Side-chain requirements of a nanobody against archaeal ribosomal protein eL33

A binder to this site on the archaeal large ribosomal subunit protein eL33 faced two kinds of chemistry. Arginines crowded one side, while the neighbouring strands exposed valine, isoleucine, glycine and a lysine, so charged groups needed partners close to surface that invited nonpolar packing.

Target sequence: MEGIIKNYRRGRHTQNVRQAIIKVPNVKTKAQAFGLVGKKVRYTTSSGKIISGKIVDAHGDTGAVRAIFEKGLPGQAIGAKVEISE

Starting nanobody: QVQLVESGGGLVQSGDSLRLSCTASGRISDFLLIGWYRQAPGKRRELVADIDDDDDTNYADSVKGRFTISRDNTKDTVYLQMNSLKPEDTAVYYCNAISRRDLELYWGKGTQVTVSS

The two are predicted to dock like this:
Amino acid sequence: MEGIIKNYRRGRHTQNVRQAIIKVPNVKTKAQAFGLVGKKVRYTTSSGKIISGKIVDAHGDTGAVRAIFEKGLPGQAIGAKVEISE
Amino acid sequence: QVQLVESGGGLVQSGDSLRLSCTASGRISDFLLIGWYRQAPGKRRELVADIDDDDDTNYADSVKGRFTISRDNTKDTVYLQMNSLKPEDTAVYYCNAISRRDLELYWGKGTQVTVSS
Repeated sequence: MEGIIKNYRRGRHTQNVRQAIIKVPNVKTKAQAFGLVGKKVRYTTSSGKIISGKIVDAHGDTGAVRAIFEKGLPGQAIGAKVEISE
Repeated sequence: QVQLVESGGGLVQSGDSLRLSCTASGRISDFLLIGWYRQAPGKRRELVADIDDDDDTNYADSVKGRFTISRDNTKDTVYLQMNSLKPEDTAVYYCNAISRRDLELYWGKGTQVTVSS
């Protein structure tokens, strides 16, 4: 299943580029978003490298999720697709 | 092998404070995220608060302004300061961490917090 990185989470002083808000097609409610907690996410860079992360919470009431990644995401990750899996 | 041990739970009255501690068997700097979930009887487990490896924090709306998460890397411990406790805060509180090495979720055994009216 795929999602789209919408934003980075706001940090104390700057954007937190390890935490991202992801919109998932066909996930429209907070309850549906909670069903994704614990799933893996993978972002593929332009060079083909994979940055992995995990969904940790629902974000808002419209089905978005918050994920944390093992490494900071690059700026071009905004608007990019991510793979969501078990 | 990761082990997380919670402490500090108990029975208190509405308006009281408690501080929960979660101590890791390794260094907490090795985790991407450490936090607290809670589960009341008949309810789904919900996030209470978490703190990442840059000390950025997140809180559930129901606890914002009353609870504070913090960490002490020298003691490998994450704290949850719970002020102005309400009966609705009654739950088992679980420490949870995501290891940087394998991206797996690790859970403590839980500690009971009971708030009487």

Residues are numbered sequentially along each chain, without an antibody numbering scheme. All structures and binding effects were computed, and would need confirming by experiment.

1. The binder was modified through D50E, T57D and L103N, and its predicted affinity fell sharply. In the starting design, its Asp50 (CDR2) formed a salt bridge with target Arg66, and its Thr57 backbone hydrogen-bonded to target Arg9. Its Leu103 (CDR3) lay against target Ser52 and Gly53, with a backbone hydrogen bond to target Lys54. The variant could not be placed reliably, and no single swap could be blamed.

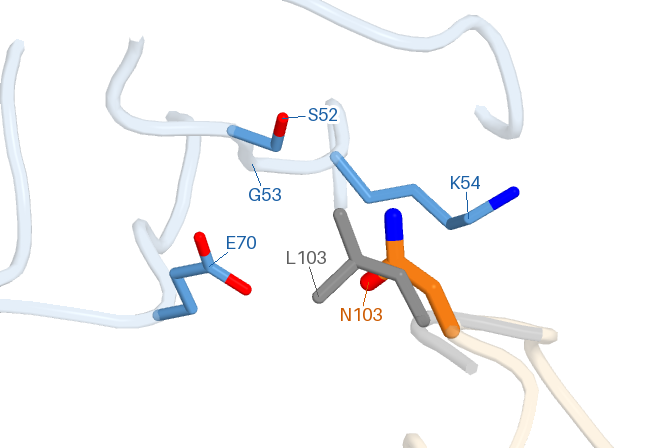
L103N beside target Ser52, Gly53, Lys54 and Glu70, with the old side chain gray, the new one orange and the target's residues blue. Here and below, any dashes link polar atoms that lie close in one sampled model; the discussion ignores those that don't recur across predictions.

2. D50Q seemed to diminish predicted affinity greatly, and no dependable complex emerged. Glutamine is longer than aspartate and uncharged, so it could not reproduce the salt bridge to target Arg66, which was probably an anchor of the interface.

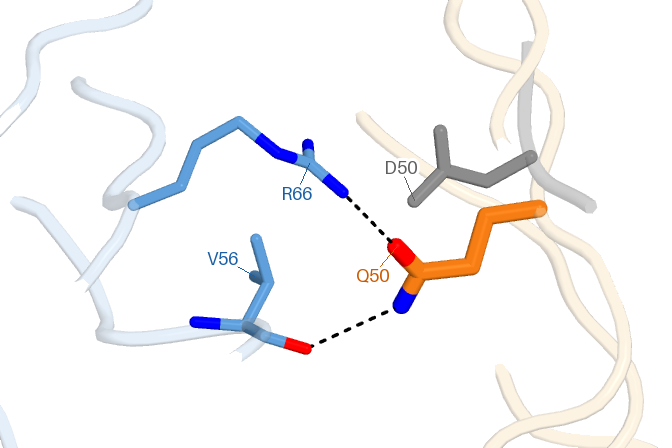
D50Q with target Val56 and Arg66.

3. For E104G, the computed consequence for complex formation was negligible. Binder Glu104 in CDR3 had only grazed target Lys40 and Lys54, and glycine made no lasting contact, so there was apparently little to lose in this design. The swap was not kept.

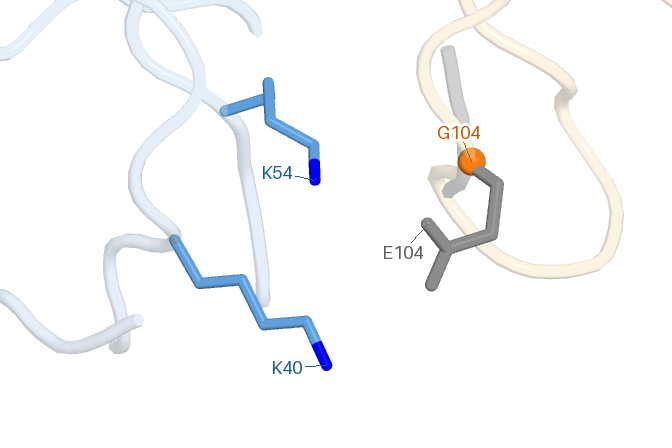
E104G near target Lys40 and Lys54.

4. For the R100N variant, modelled affinity declined steeply, leaving the binding mode uncertain. Binder Arg100 in CDR3 sat close to target Arg18, and removing one of two like charges might have been expected to help. The contacts did not explain the loss.

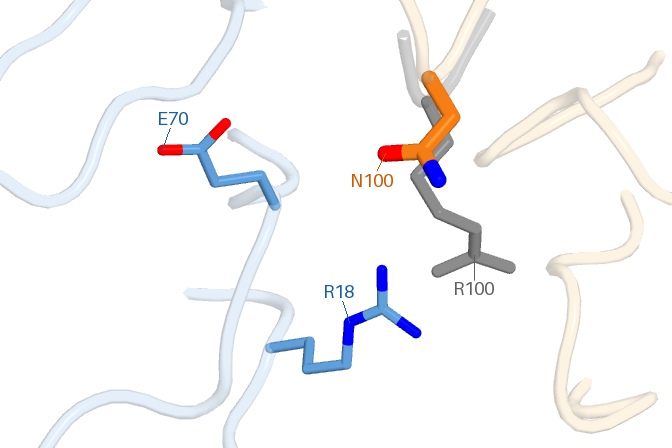
R100N with target Arg18 and Glu70.

5. Predicted affinity for the R100L variant went far down, again without a trustworthy structure. Polar and nonpolar neutral replacements had now fared alike, suggesting that the binder benefited from arginine's charge or length despite the nearby target Arg18.

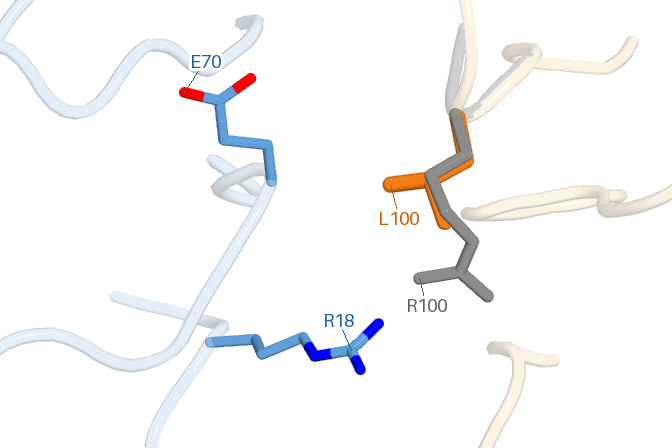
R100L with target Arg18 and Glu70.

6. With L103T, the binder's predicted affinity fell, and its placement became unreliable. Threonine is shorter and more polar than leucine, and may have covered target Ser52 and Gly53 poorly. Its branching next to the main chain could also have disturbed the backbone hydrogen bond to target Lys54.

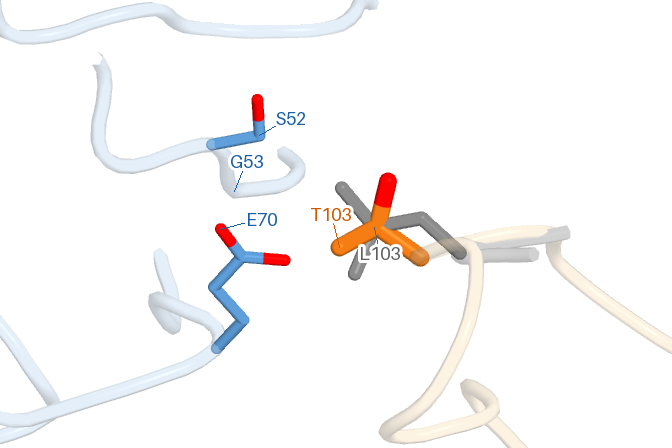
L103T beside target Ser52, Gly53 and Glu70.

7. L105M seemed to enhance predicted affinity greatly. Binder Leu105 in CDR3 had rested on target Lys54, whereas methionine also reached target Gly38 and Val56, probably because its flexible, unbranched chain could follow the strand surface. Elsewhere, binder Tyr37 gained packing against target Phe34, and binder Glu104 formed a salt bridge with target Lys54. This became the best design so far and the basis for further swaps.

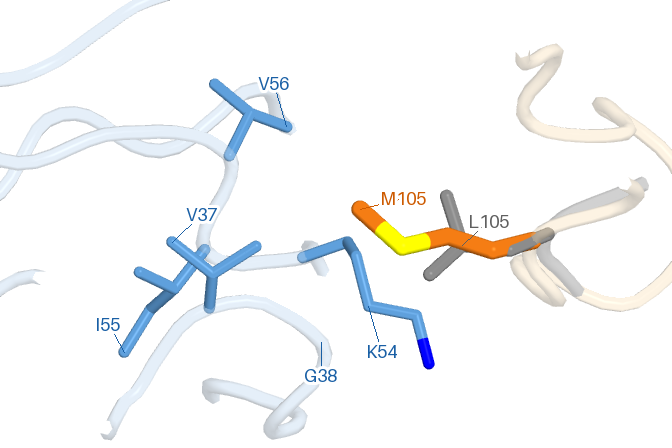
L105M among target Val37, Gly38, Lys54, Ile55 and Val56.

8. For D52Y, the computed consequence was a large loss, with no dependable model of the complex. Binder Asp52 in CDR2 had hydrogen-bonded to target Asn16 and Gln19. An aromatic ring was probably too bulky to take over from a small carboxylate between these amides.

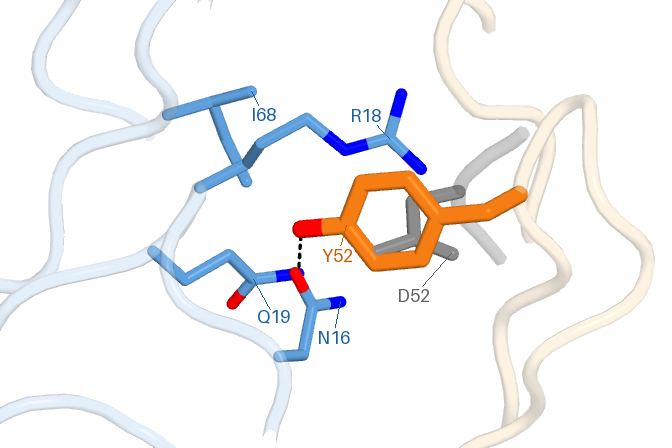
D52Y with target Asn16, Arg18, Gln19 and Ile68.

9. For the variant combining L32I, D50E and D54Y, modelled affinity declined sharply. Binder residue 32 in CDR1 shifted from target Glu70 to Arg18 and Ile68, and binder Glu50 formed salt bridges with target Arg9 as well as Arg66. Binder Tyr54 hydrogen-bonded to target Asn16 and leaned on Arg18, where aspartate had made little contact. However, the binder's framework residues Tyr37 and Leu47 lost their packing on target Phe34 and Asp57, and its Asn58 lost a hydrogen bond to target Arg9. The local gains may have displaced the binder, although no swap was isolated as the cause.

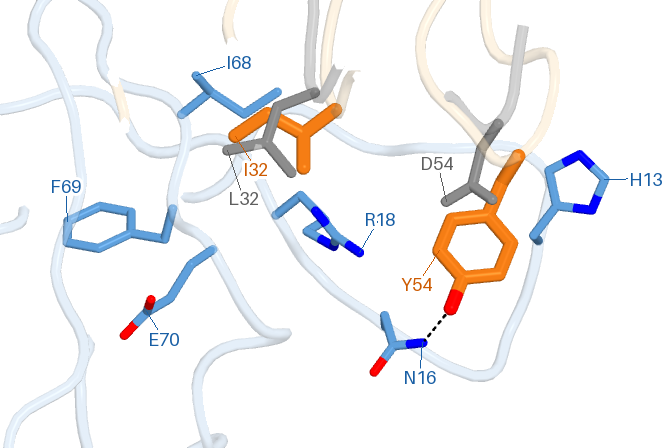
L32I and D54Y with target His13, Asn16, Arg18, Ile68, Phe69 and Glu70.

10. Predicted affinity for the D50Q, I98K and E104N variant went far down, and its structure was uncertain. The swaps removed the acids that paired with target Arg66 and Lys54, and put a positive charge where binder Ile98 in CDR3 had rested on that lysine. D50Q had been damaging alone and might have sufficed here.

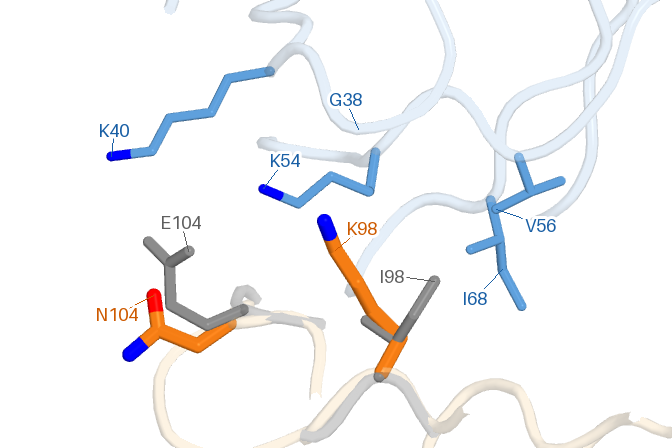
I98K and E104N, laid onto the earlier design's pose, with target Gly38, Lys40, Lys54, Val56 and Ile68.

11. The binder was modified through F31L, and its predicted affinity held steady. Neither side chain at this CDR1 position stayed in contact with the target. Binder Met105 picked up a contact with target Val37, but without evident benefit, and the swap was set aside.

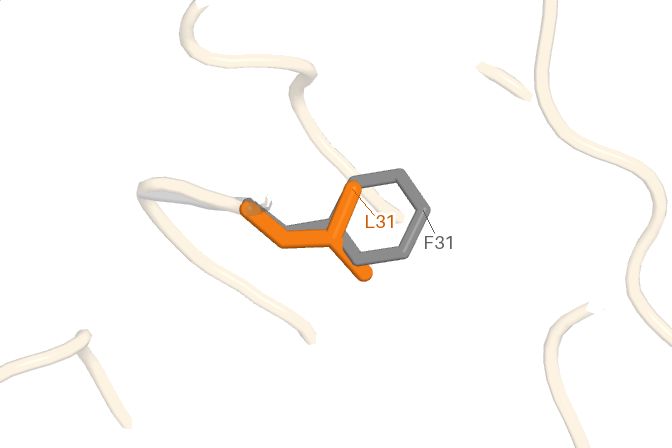
F31L, with no target residue close enough to be drawn.

12. N58R seemed to diminish predicted affinity. Binder Asn58 in CDR2 had hydrogen-bonded to target Arg9 and lain against Arg66. Arginine touched both but gave up the hydrogen bond and placed a positive charge beside them, so repulsion was a likely cause.

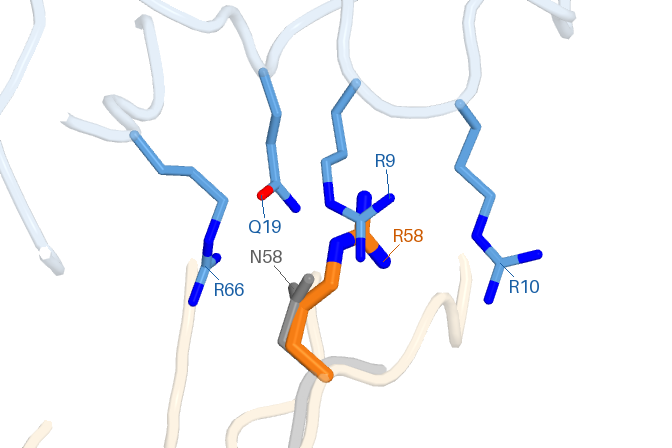
N58R among target Arg9, Arg10, Gln19 and Arg66.

13. For D54G, D56S and I98Y together, the computed consequence was a large loss. Binder Asp54 had been peripheral, but binder Asp56 had touched target Gly11 and hydrogen-bonded to Asn16 and the Arg12 backbone, whereas serine merely brushed target Gln19. Binder Tyr98 spread from target Lys54 onto Gly53 and Ile68, while binder Leu103 lost its hold on target Ser52 and the Lys54 backbone. Weaker CDR2 anchoring, crowding in CDR3 or both could have been responsible.

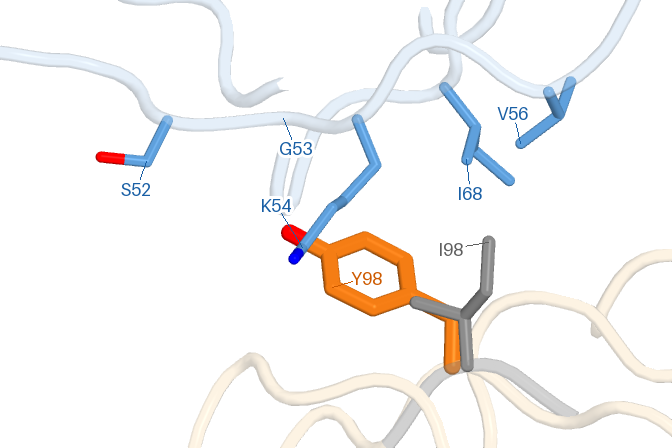
I98Y with target Ser52, Gly53, Lys54, Val56 and Ile68.

14. For the D52N, T57A and E104Q variant, modelled affinity declined. Binder Asn52 did not keep aspartate's hydrogen bonds to target Asn16 and Gln19, and binder Gln104 lost the salt bridge to target Lys54. Binder residue 57 only skimmed target Arg9 before and after, making the neutralised acids the likelier causes.

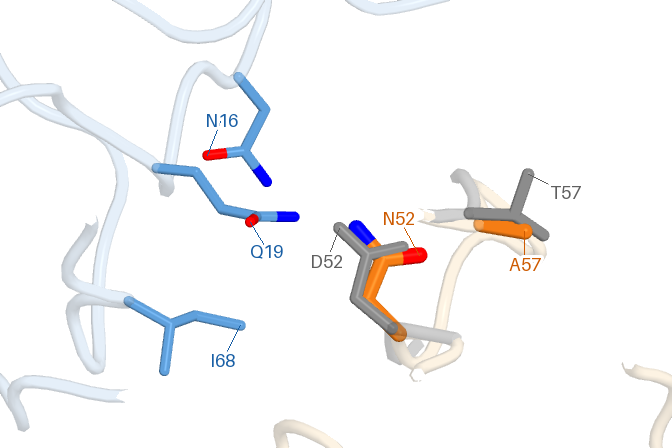
D52N and T57A with target Asn16, Gln19 and Ile68.

15. Predicted affinity for the F31L, L33Y and R100K variant went up. In the binder's CDR1, Leu31 stayed clear of the target, Tyr33 covered target Val56 and Ile68 as leucine had, and Leu32 gained contact with target Ile68. Binder Lys100 kept a long, positive side chain without arginine's close approach to target Arg18. Binder Met105 exchanged target Val56 for Val37, and binder Asn58 lost its hydrogen bond to target Arg9. Since F31L alone had made little difference, the larger ring, reduced repulsion or both may have helped. All three swaps were carried into the new best design so far.

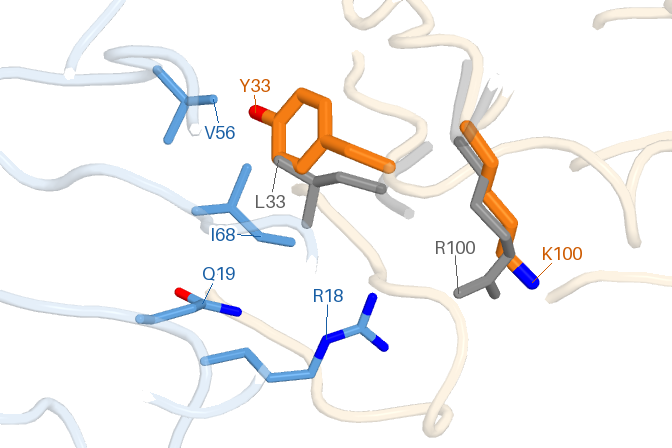
L33Y and R100K with target Arg18, Gln19, Val56 and Ile68.

16. With D55Y, the binder's predicted affinity held steady. Binder Asp55 in CDR2 had been only loosely in touch with target Arg12, and tyrosine made no persistent contact, suggesting that the position lay outside the working interface. The swap was not kept.

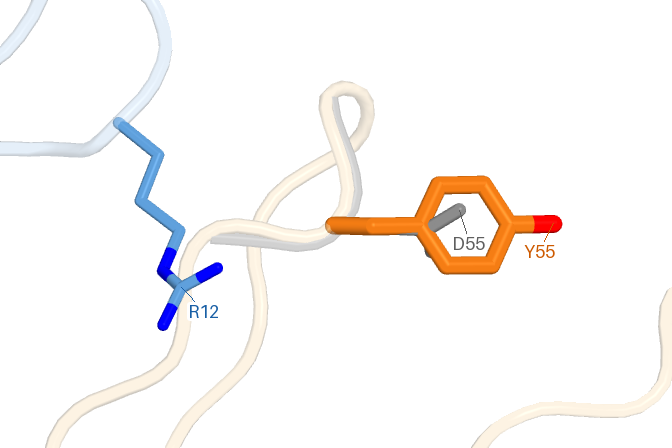
D55Y near target Arg12.

The best design overall was variant 15, carrying F31L, L33Y, R100K and L105M. It had a confidently modelled interface and was predicted to bind far better than the starting nanobody.

Final sequence: QVQLVESGGGLVQSGDSLRLSCTASGRISDLLYIGWYRQAPGKRRELVADIDDDDDTNYADSVKGRFTISRDNTKDTVYLQMNSLKPEDTAVYYCNAISKRDLEMYWGKGTQVTVSS

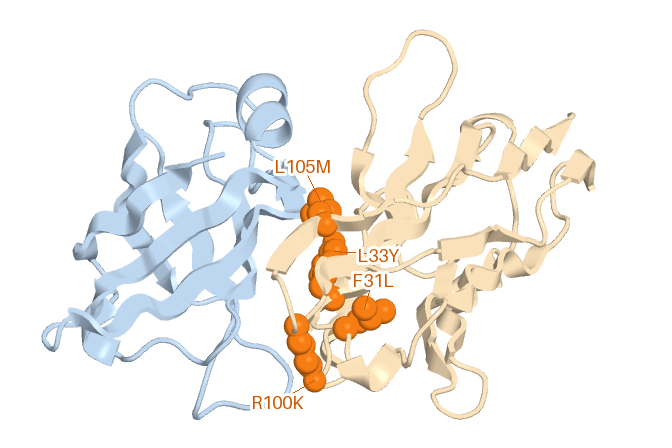
The final complex, with the target pale blue, the binder pale orange and side chains that differ from the start as orange spheres.

On the target's arginine-rich side, the predictions favored short acidic side chains in CDR2. The clearest cases were binder Asp50 against target Arg66 and binder Asp52 against target Gln19, supported by binder Asp53 at target Arg18 and binder Asp56 at the target's Arg12 backbone. Neutral Asn58 was preferred to arginine in this part of the binder.

Along the strands, they favored nonpolar cover: binder Met105 on target Val37 and Gly38, binder Leu103 on target Ser52, and binder Ile98 on target Lys54, which also paired with binder Glu104. Binder Leu32 and Tyr33 covered the patch around target Ile68, while the binder's framework Tyr37 met target Phe34 and the Val56 backbone. Binder position 100 appeared to need a long, positive side chain, whereas positions 31 and 55 tolerated the swaps tried. The changes to avoid, according to the predictions, were neutralising the binder's residues 50 or 100, adding bulk at 52, placing a positive charge at 58, and putting a small polar residue at 103.